Side-chain replacements in a nanobody against a ChrR-like cupin protein

The starting design was a 123-residue nanobody (VHH), modelled with its CDR3 lying along a loop of the target, a ChrR-like cupin domain-containing protein from Pseudomonadota. Nothing here was measured; every structure and outcome was a prediction.

Target sequence: MNAETFIPDSTYVDVPSIPWKPTRFTGVEAKTLMENPATGMSTVLMRWAPGARLPQHEHVAIEQTFVLEGSFADHMGVCRAGNYVWRRSGSRHDAWTDEGCLMLAFFLKPNTFFD

Starting design: EVQLLESGGGEVQPGGSLRLSCAASGFSVSINDMSWYRQAPGKQREWVSVILSGGSTSYAESVKGRFTISRDNAKNTLYLQMSSLRAEDTAVYYCAKGKKTFFVSDEKNVEYWGQGTLVTVKP

Modelled complex:
Amino acid sequence: MNAETFIPDSTYVDVPSIPWKPTRFTGVEAKTLMENPATGMSTVLMRWAPGARLPQHEHVAIEQTFVLEGSFADHMGVCRAGNYVWRRSGSRHDAWTDEGCLMLAFFLKPNTFFD
Amino acid sequence: EVQLLESGGGEVQPGGSLRLSCAASGFSVSINDMSWYRQAPGKQREWVSVILSGGSTSYAESVKGRFTISRDNAKNTLYLQMSSLRAEDTAVYYCAKGKKTFFVSDEKNVEYWGQGTLVTVKP
């Protein structure tokens, strides 16, 4: 009989205490707020410097974004602070910010990066 | 087949400088993400710096402005130039080849480690 530790009903996250980590994309730093290793699901807080850009990529699953500060754009439009955008599975775009942004990103599956 | 061989460690006075080298074989440093990590006595290993395949660099906050990562693609060698050294920089320094992942500072994504080279900053 294994003695499994209790998993609490709620997990409260002290976001300010989590350090920002650099990503492979210039001007983009992030923190993981939640990660489920069994499914690959995660929630990430991202900070983009003005002028930062992600080159064209494909969304493996539905990707959801809520912009907290600034704005975040692709070829279809601009998502400004207080607003939300989602991308269907299989869609492609590059993405950028002119003024910088802070945003929550919700991933149903982990990203794989190529170069 | 993949090897990472660090050199250049030693003892140095506070405020001094040292240059670490990491000779790589079995792969090309120019097209891979290459990192330095360090482990101080009694501490967990921590990320120091990375140079990405595209040439972009990033540094841990504790070393920004004092350390510079670089590479010589012709010699297939990674470097770490350390200056303004402090007692807290005393550690074994490791060269690392990593997977290309979203985060660049995550030790779990290191594929190959070097043997390490000791840097001691005297009191």

Residues were numbered sequentially along each chain, with no antibody numbering scheme. The binder's Phe102 and Val104 formed backbone-to-backbone hydrogen bonds with target Arg24 and Pro22, respectively. The Phe102 ring sat among target Thr23, Phe25, Ala30, Met46 and Phe113, while binder Phe103 rested against target Lys21, Thr23 and Ala30. Target Arg24 also made a salt bridge with binder Asp33, bonded to the backbone of binder Thr101, and lay against binder Leu52 and Lys100. Framework Trp47 leaned on target Pro22.

1. Introduced into this binder, Ser56 to Gly was a predicted setback for binding. The CDR2 serine had only grazed target Thr26, yet the candidate could not be placed reliably on the target. So faint a contact did not explain the result, and the starting design was kept.

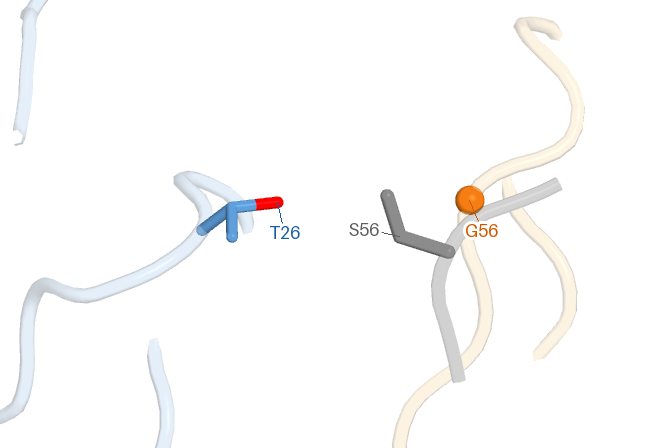
Ser56 to Gly beside target Thr26, with the old side chain gray, the new one orange and target residues blue. The close-ups each come from a single predicted structure, whose polar contacts are dashed; some don't hold up in repeat predictions, and the text doesn't count them.

2. Introduced into the best design so far, Lys100 to Leu, Phe102 to Met and Lys108 to Glu produced a large loss in predicted binding. In CDR3, Lys100 had lain against target Arg24 and Asp115, Phe102 had occupied a mostly hydrophobic patch, and Lys108 had brushed target Glu35. No dependable pose remained. Losing the ring or the positive charges near acidic target residues could have been responsible, and the set was dropped.

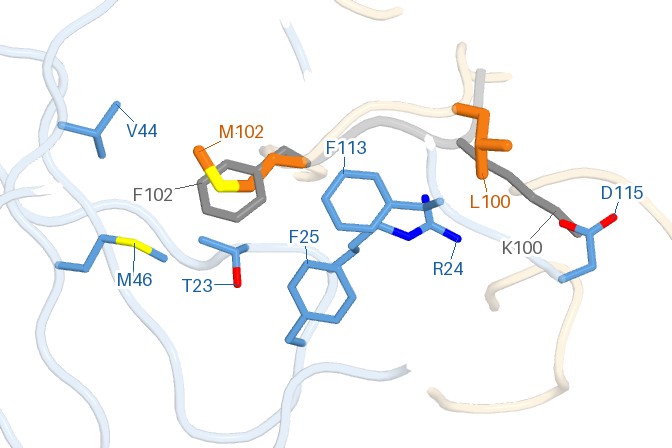
Phe102 to Met and Lys100 to Leu, with target Arg24, Phe25, Met46, Phe113 and Asp115.

3. According to the prediction, the candidate with Asp33 to Asn, Ser58 to Asp and Phe102 to Tyr bound far worse than the best design so far. Asparagine removed the CDR1 charge that had paired with target Arg24, aspartate put a charge where CDR2 had skimmed target Pro22, and tyrosine added a hydroxyl to a ring in largely nonpolar surroundings. The pose was uncertain, the effects could not be separated, and none of the three was kept.

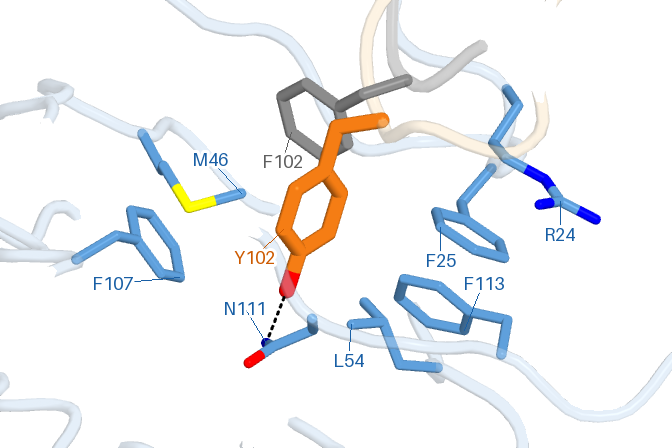
Phe102 to Tyr, with target Arg24, Phe25, Met46, Leu54, Phe107 and Phe113.

4. Together, Ser56 to His, Lys100 to Asp and Phe103 to Leu were a large setback for modelled binding and were discarded. Position 56 had been peripheral, but the charge at 100 was reversed beside target Asp115, and position 103 lost the ring that had covered target Lys21, Thr23 and Ala30. Repulsion and poorer packing were both plausible, although there was no trustworthy structure to support either.

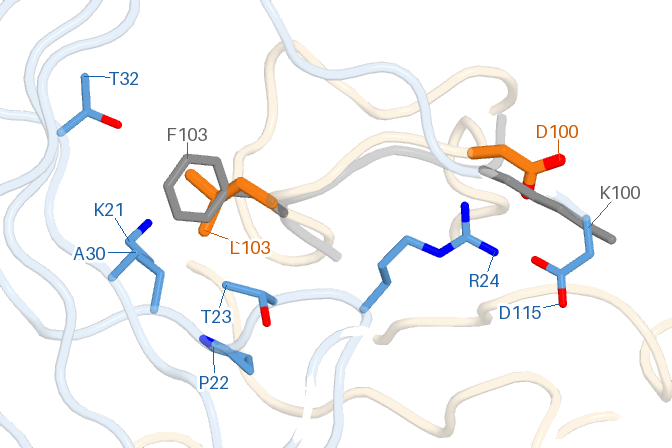
Phe103 to Leu and Lys100 to Asp, with target Lys21, Thr23, Arg24, Ala30 and Asp115.

5. In the best design so far, Leu52 to Asp, Ser105 to Met and Lys108 to Phe produced a large loss in computed binding. Leu52 in CDR2 had offered a nonpolar surface to target Arg24. The other replacements put bulky hydrophobic groups at the fringe, where Ser105 had approached target Lys21 and Pro22, and Lys108 target Glu35. Although aspartate can pair with arginine, no convincing complex emerged, and the candidate was set aside.

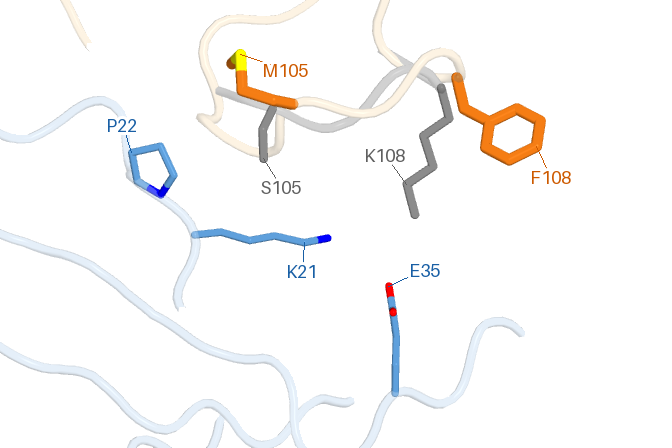
Ser105 to Met and Lys108 to Phe laid onto the earlier pose, with target Lys21, Pro22 and Glu35.

6. The Lys100 to Met candidate was predicted to bind worse than the best design so far. Methionine preserved much of the length that had rested against target Arg24 and Asp115, but the binder no longer had a well-defined position. This suggested that the charged tip mattered, perhaps through attraction to target Asp115. Lysine stayed.

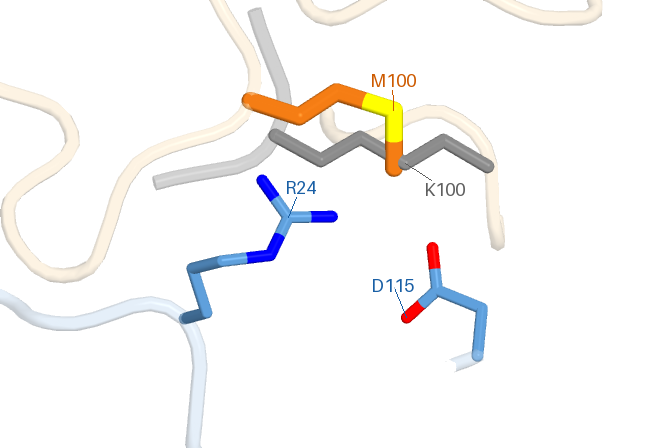
Lys100 to Met, with target Arg24 and Asp115.

7. Introduced into this binder, Ser56 to Tyr, Ser58 to Asn and Ser105 to Asp were about neutral for predicted binding. All three serines had made only light contact. Tyr56 now spread over target Arg24, Phe25 and Thr26, Asn58 remained marginal, and Asp105 settled against target Lys21 and Pro22, forming a salt bridge with the lysine. Binder Lys100, however, eased away from target Arg24. The added contacts brought no net benefit, and the starting design was retained.

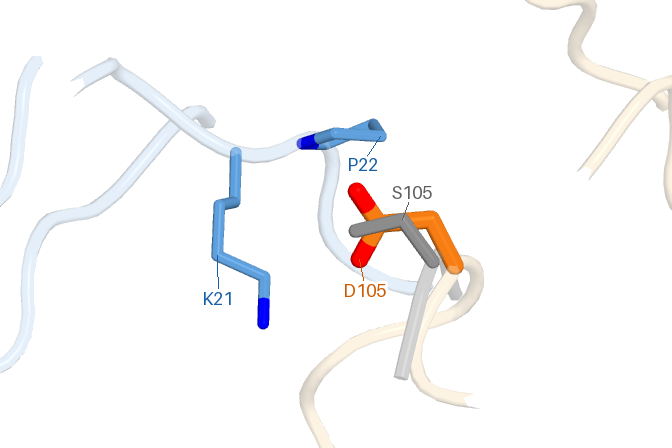
Ser105 to Asp, with target Lys21 and Pro22.

8. Introduced into the best design so far, Leu52 to Asp, Thr101 to Tyr and Phe102 to Ser produced a large loss in expected binding. All three original residues had engaged target Arg24, and the candidate had no reliable pose. Serine was probably too small and polar to stand in for the ring against target Phe25 and Met46, though its effect was not isolated. None was carried forward.

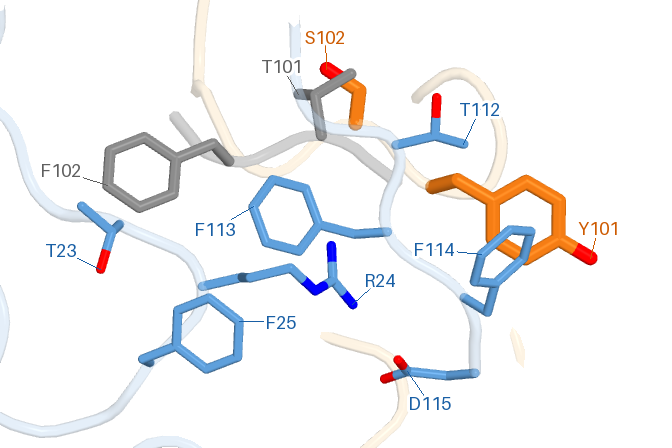
Phe102 to Ser and Thr101 to Tyr laid onto the earlier pose, with target Thr23, Arg24, Phe25 and Phe113.

9. According to the prediction, the Phe103 to Tyr candidate bound better than the best design so far. The ring kept its place against target Lys21, Thr23 and Ala30, and the residue gained hydrogen bonds to the backbone and side chain of target Thr32, on a strand. Binder Phe102 also reached target Val44, while binder Lys100 loosened from target Arg24. The hydroxyl probably helped by finding polar partners without sacrificing aromatic packing. Tyr103 was carried forward.

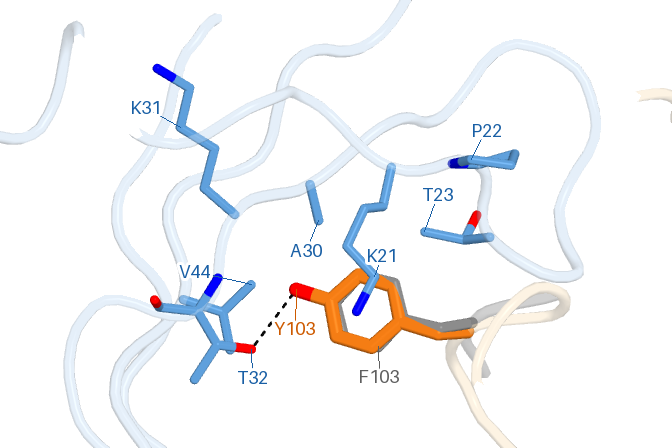
Phe103 to Tyr, with target Lys21, Thr23, Ala30, Thr32 and Val44.

10. In this updated binder, Lys100 to Asn was a large predicted setback for binding. The lysine had by then made only glancing contact with target Arg24, Phe113 and Asp115, yet the short, neutral amide left the pose unresolved. Close contacts did not account for such a loss, although a longer-range role for the charge would have fitted the methionine result too. Lysine was again retained.

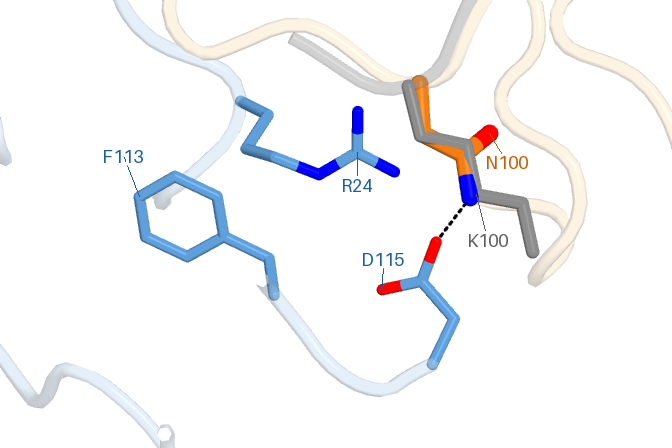
Lys100 to Asn, with target Arg24, Phe113 and Asp115.

11. Introduced into the best design so far, Tyr103 to Trp produced a large loss in modelled binding. Tryptophan lacked the hydroxyl suited to target Thr32, and its wider ring may have fitted poorly among target Lys21, Thr23 and Ala30. No credible pose was found. Since phenylalanine had been accommodated without a hydroxyl, size or shape probably contributed. Tyrosine stayed.

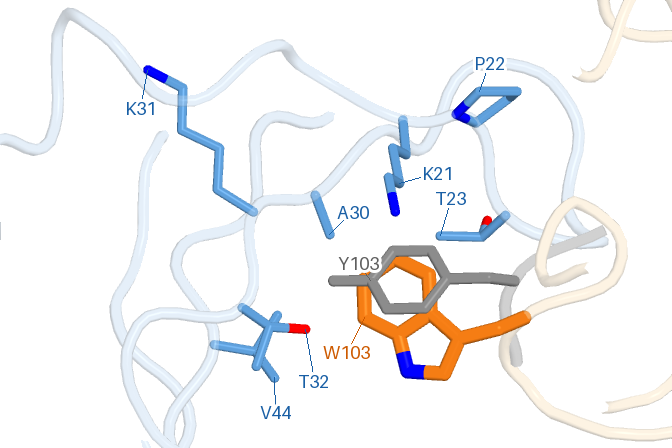
Tyr103 to Trp, with target Lys21, Thr23, Ala30 and Thr32.

12. The candidate with Ser53 to Ala, Gly54 to Tyr and Asp106 to Asn was predicted to bind far worse than the best design so far. The two CDR2 residues had only brushed target Asp115, whereas Asp106 in CDR3 had held a salt bridge with target Lys21. Neutralizing the aspartate or crowding the glycine site could each have hurt. The placement was too uncertain to tell, and the set was dropped.

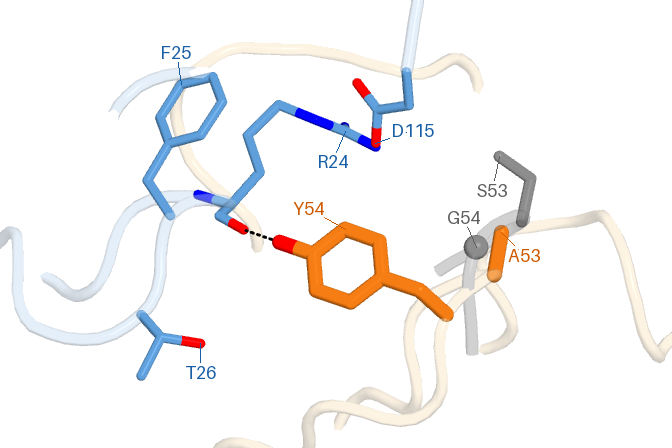
Gly54 to Tyr and Ser53 to Ala, with target Arg24, Phe25, Thr26 and Asp115.

13. Introduced together, Lys100 to Asn, Thr101 to Ala and Val104 to Leu were a large setback for computed binding and were not kept. Asn100 hydrogen-bonded to target Arg24, Ala101 preserved its backbone bond to that arginine, and Leu104 reproduced the valine's contacts along the target loop. Elsewhere, binder Trp47 lost its packing with target Pro22, binder Phe102 drew back from target Val44, and binder Asp106 lost its salt bridge with target Lys21. Asn100 alone had already been very costly, so the other two replacements could not be judged.

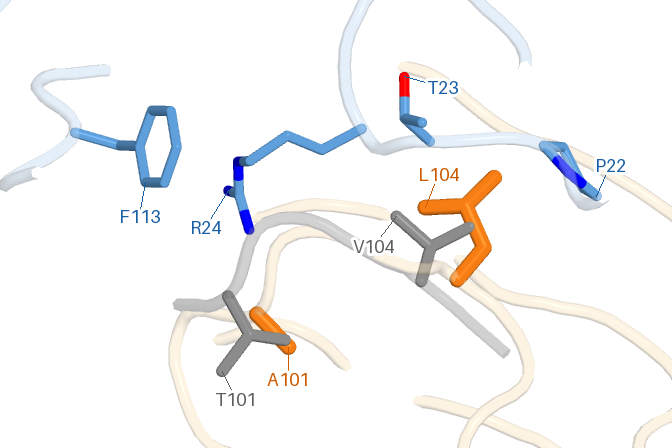
Val104 to Leu and Thr101 to Ala, with target Pro22, Thr23, Arg24 and Phe113.

14. In the best design so far, Ser53 to His, Gly54 to Asn and Phe102 to Tyr produced a large loss in predicted binding. The CDR2 positions had been marginal to target Asp115, while Phe102 had nestled among target residues including Phe25, Val44 and Met46. Like the earlier candidate carrying Tyr102, this one lacked a secure pose and was discarded. A hydroxyl may have been unwelcome in that patch, but it was never tested alone.

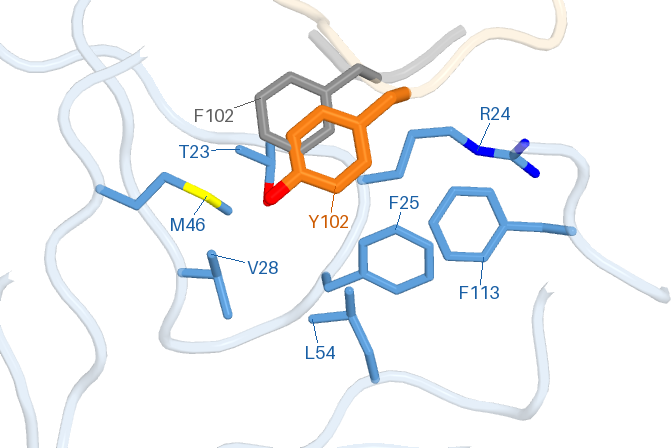
Phe102 to Tyr, with target Phe25, Val28, Met46, Leu54 and Phe113.

15. According to the prediction, the candidate with Ile31 to Thr, Ser56 to Gly and Asn109 to Asp bound far better than the best design so far. Neither position 31 in CDR1 nor 109 in CDR3 touched the target consistently, before or after, and position 56 still only grazed target Thr26. The interface shifted elsewhere: binder Leu52 extended onto target Phe25 and Thr26, and binder Ser58 closed onto target Pro22. Target Arg24 lost its bonds to binder Asp33 and Thr101, and binder Phe102 drew away from target Phe113. An indirect effect on loop shape was possible, but the contacts did not establish a cause. Gly56 alone had been unfavorable in the starting design, so the gain could be credited only to the set. All three were carried forward.

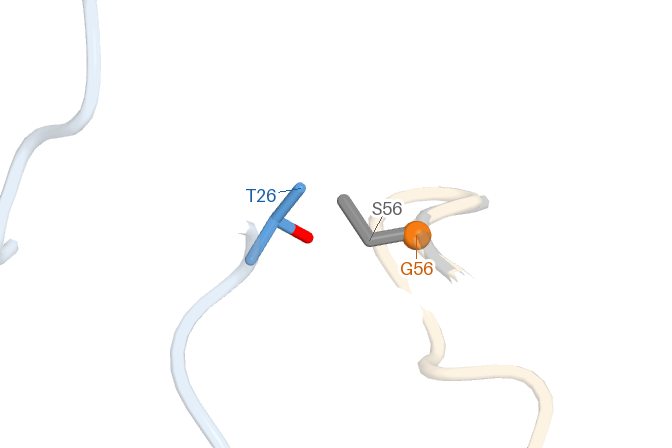
Ser56 to Gly beside target Thr26, with the old binder laid onto the new pose.

16. Introduced into this binder, Phe102 to Trp was roughly neutral for expected binding. Tryptophan kept the backbone bond with target Arg24 and the packing against target Thr23, Phe25, Ala30 and Met46, though no longer against Val44. The patch apparently tolerated a larger aromatic group without rewarding it. Phenylalanine was retained.

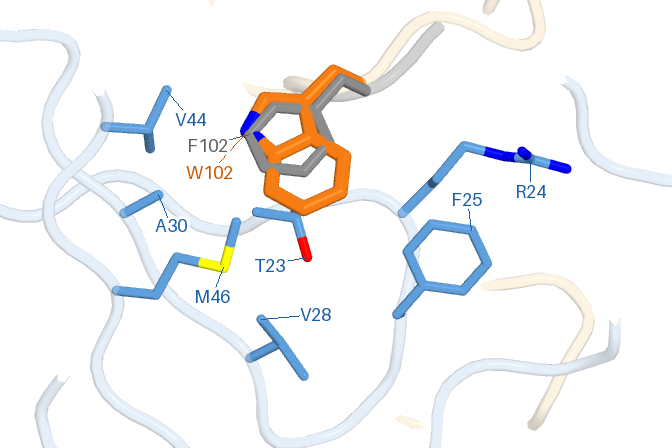
Phe102 to Trp, with target Thr23, Phe25, Ala30, Val44 and Met46.

17. Introduced into the best design so far, Leu52 to Ile, Gly54 to Asn and Gly56 to Thr produced a large loss in modelled binding and were dropped. Ile52 lay against target Arg24 but gave up Phe25 and Thr26. Position 54 lost its faint contact with target Thr26, position 56 kept its own, and binder Ser58 loosened from target Pro22. The bonds from binder Asp33 and Thr101 to target Arg24 returned. This largely reversed the shift in candidate 15, suggesting that broad CDR2 packing was worth more than those polar bonds.

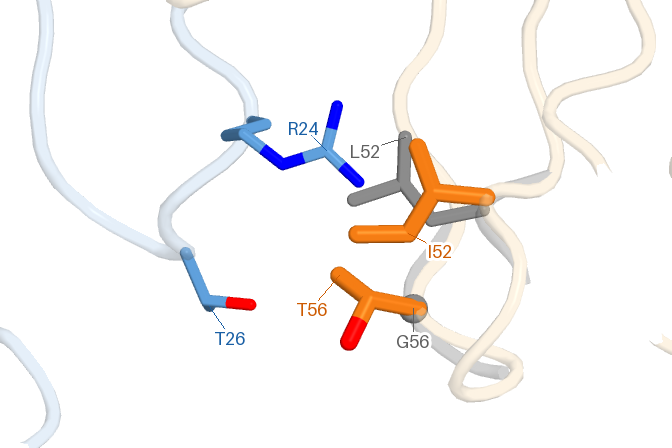
Leu52 to Ile and Gly56 to Thr near target Arg24 and Thr26, with the old binder laid onto the new pose.

18. The candidate with Thr101 to Glu, Val104 to Glu and Ser105 to Met was predicted to bind far worse than the best design so far. Thr101 had only skimmed target Arg24, but Val104 had lain along target Pro22, Thr23 and Arg24, and Ser105 against that proline. Burying a carboxylate at the closely packed valine position could have been costly. Without a dependable pose or separate tests this remained an inference, and nothing was kept.

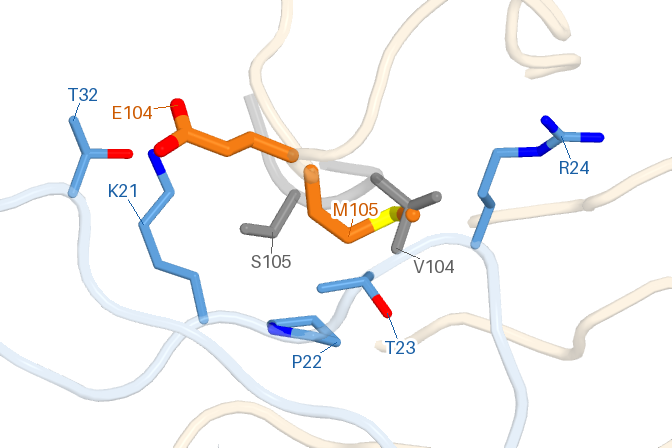
Val104 to Glu and Ser105 to Met laid onto the earlier pose, with target Lys21, Pro22, Thr23 and Arg24.

19. Introduced into this binder, Val50 to Met, Leu52 to Tyr and Tyr103 to Leu were a large predicted setback for binding. Val50 in CDR2 had made no lasting contact, whereas Leu52 had fitted against target Arg24, Phe25 and Thr26. Leucine at 103 could supply neither an aromatic face nor side-chain hydrogen bonds to target Thr32. That loss or the extra CDR2 bulk may have left the complex ill defined, and the candidate was set aside.

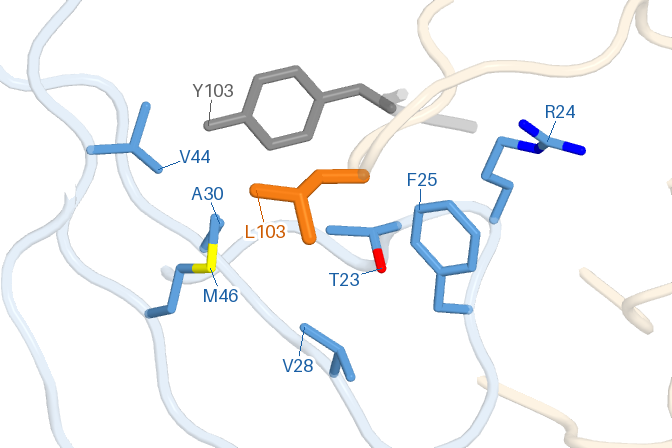
Tyr103 to Leu laid onto the earlier pose, with target Thr23, Phe25, Ala30 and Val44.

The best design overall was candidate 15, carrying Ile31 to Thr, Ser56 to Gly, Phe103 to Tyr and Asn109 to Asp. It was predicted to bind far better than the starting design, and its interface was modelled with confidence.

Final design: EVQLLESGGGEVQPGGSLRLSCAASGFSVSTNDMSWYRQAPGKQREWVSVILSGGGTSYAESVKGRFTISRDNAKNTLYLQMSSLRAEDTAVYYCAKGKKTFYVSDEKDVEYWGQGTLVTVKP

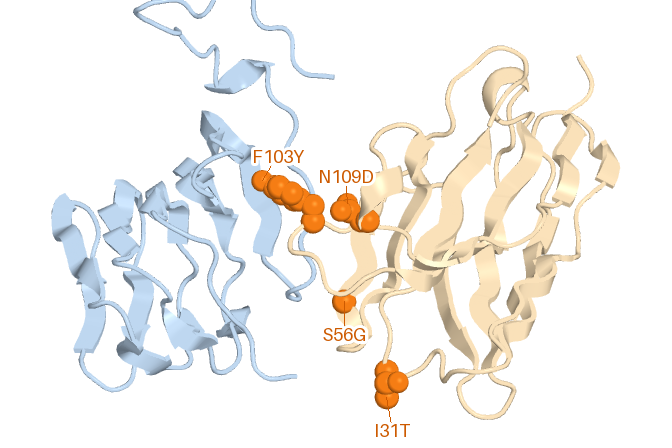
The whole final complex, with the target pale blue, the binder pale orange and the side chains that differ from the start as orange spheres.

The predictions favored a CDR3 that paired its backbone with target Pro22 and Arg24 and presented two neighboring aromatic rings. Binder position 102 suited a hydrophobic ring, phenylalanine or tryptophan, against target Phe25, Ala30 and Met46. Position 103 suited tyrosine, which reached target Thr32 and was the only gain traced to a single replacement. Around these, the preferred binder kept a compact, nonpolar Val104 along the loop, an acidic Asp106 opposite target Lys21, and Trp47, Ser58 and Ser105 against target Pro22. Binder Leu52 spanned target Arg24 to Thr26, an arrangement that appeared when Thr31, Gly56 and Asp109 entered the binder together.

The predictions also favored keeping binder Lys100, even though it ended up near the like charge of target Arg24. They argued most directly against methionine or asparagine there, and against tryptophan at 103. Less certainly, because the replacements came in groups, they disfavored hydroxyl-bearing or nonaromatic residues at 102, leucine at 103, a charge at 104, a neutral residue at 106, and departures from the binder's Leu52 and Gly54.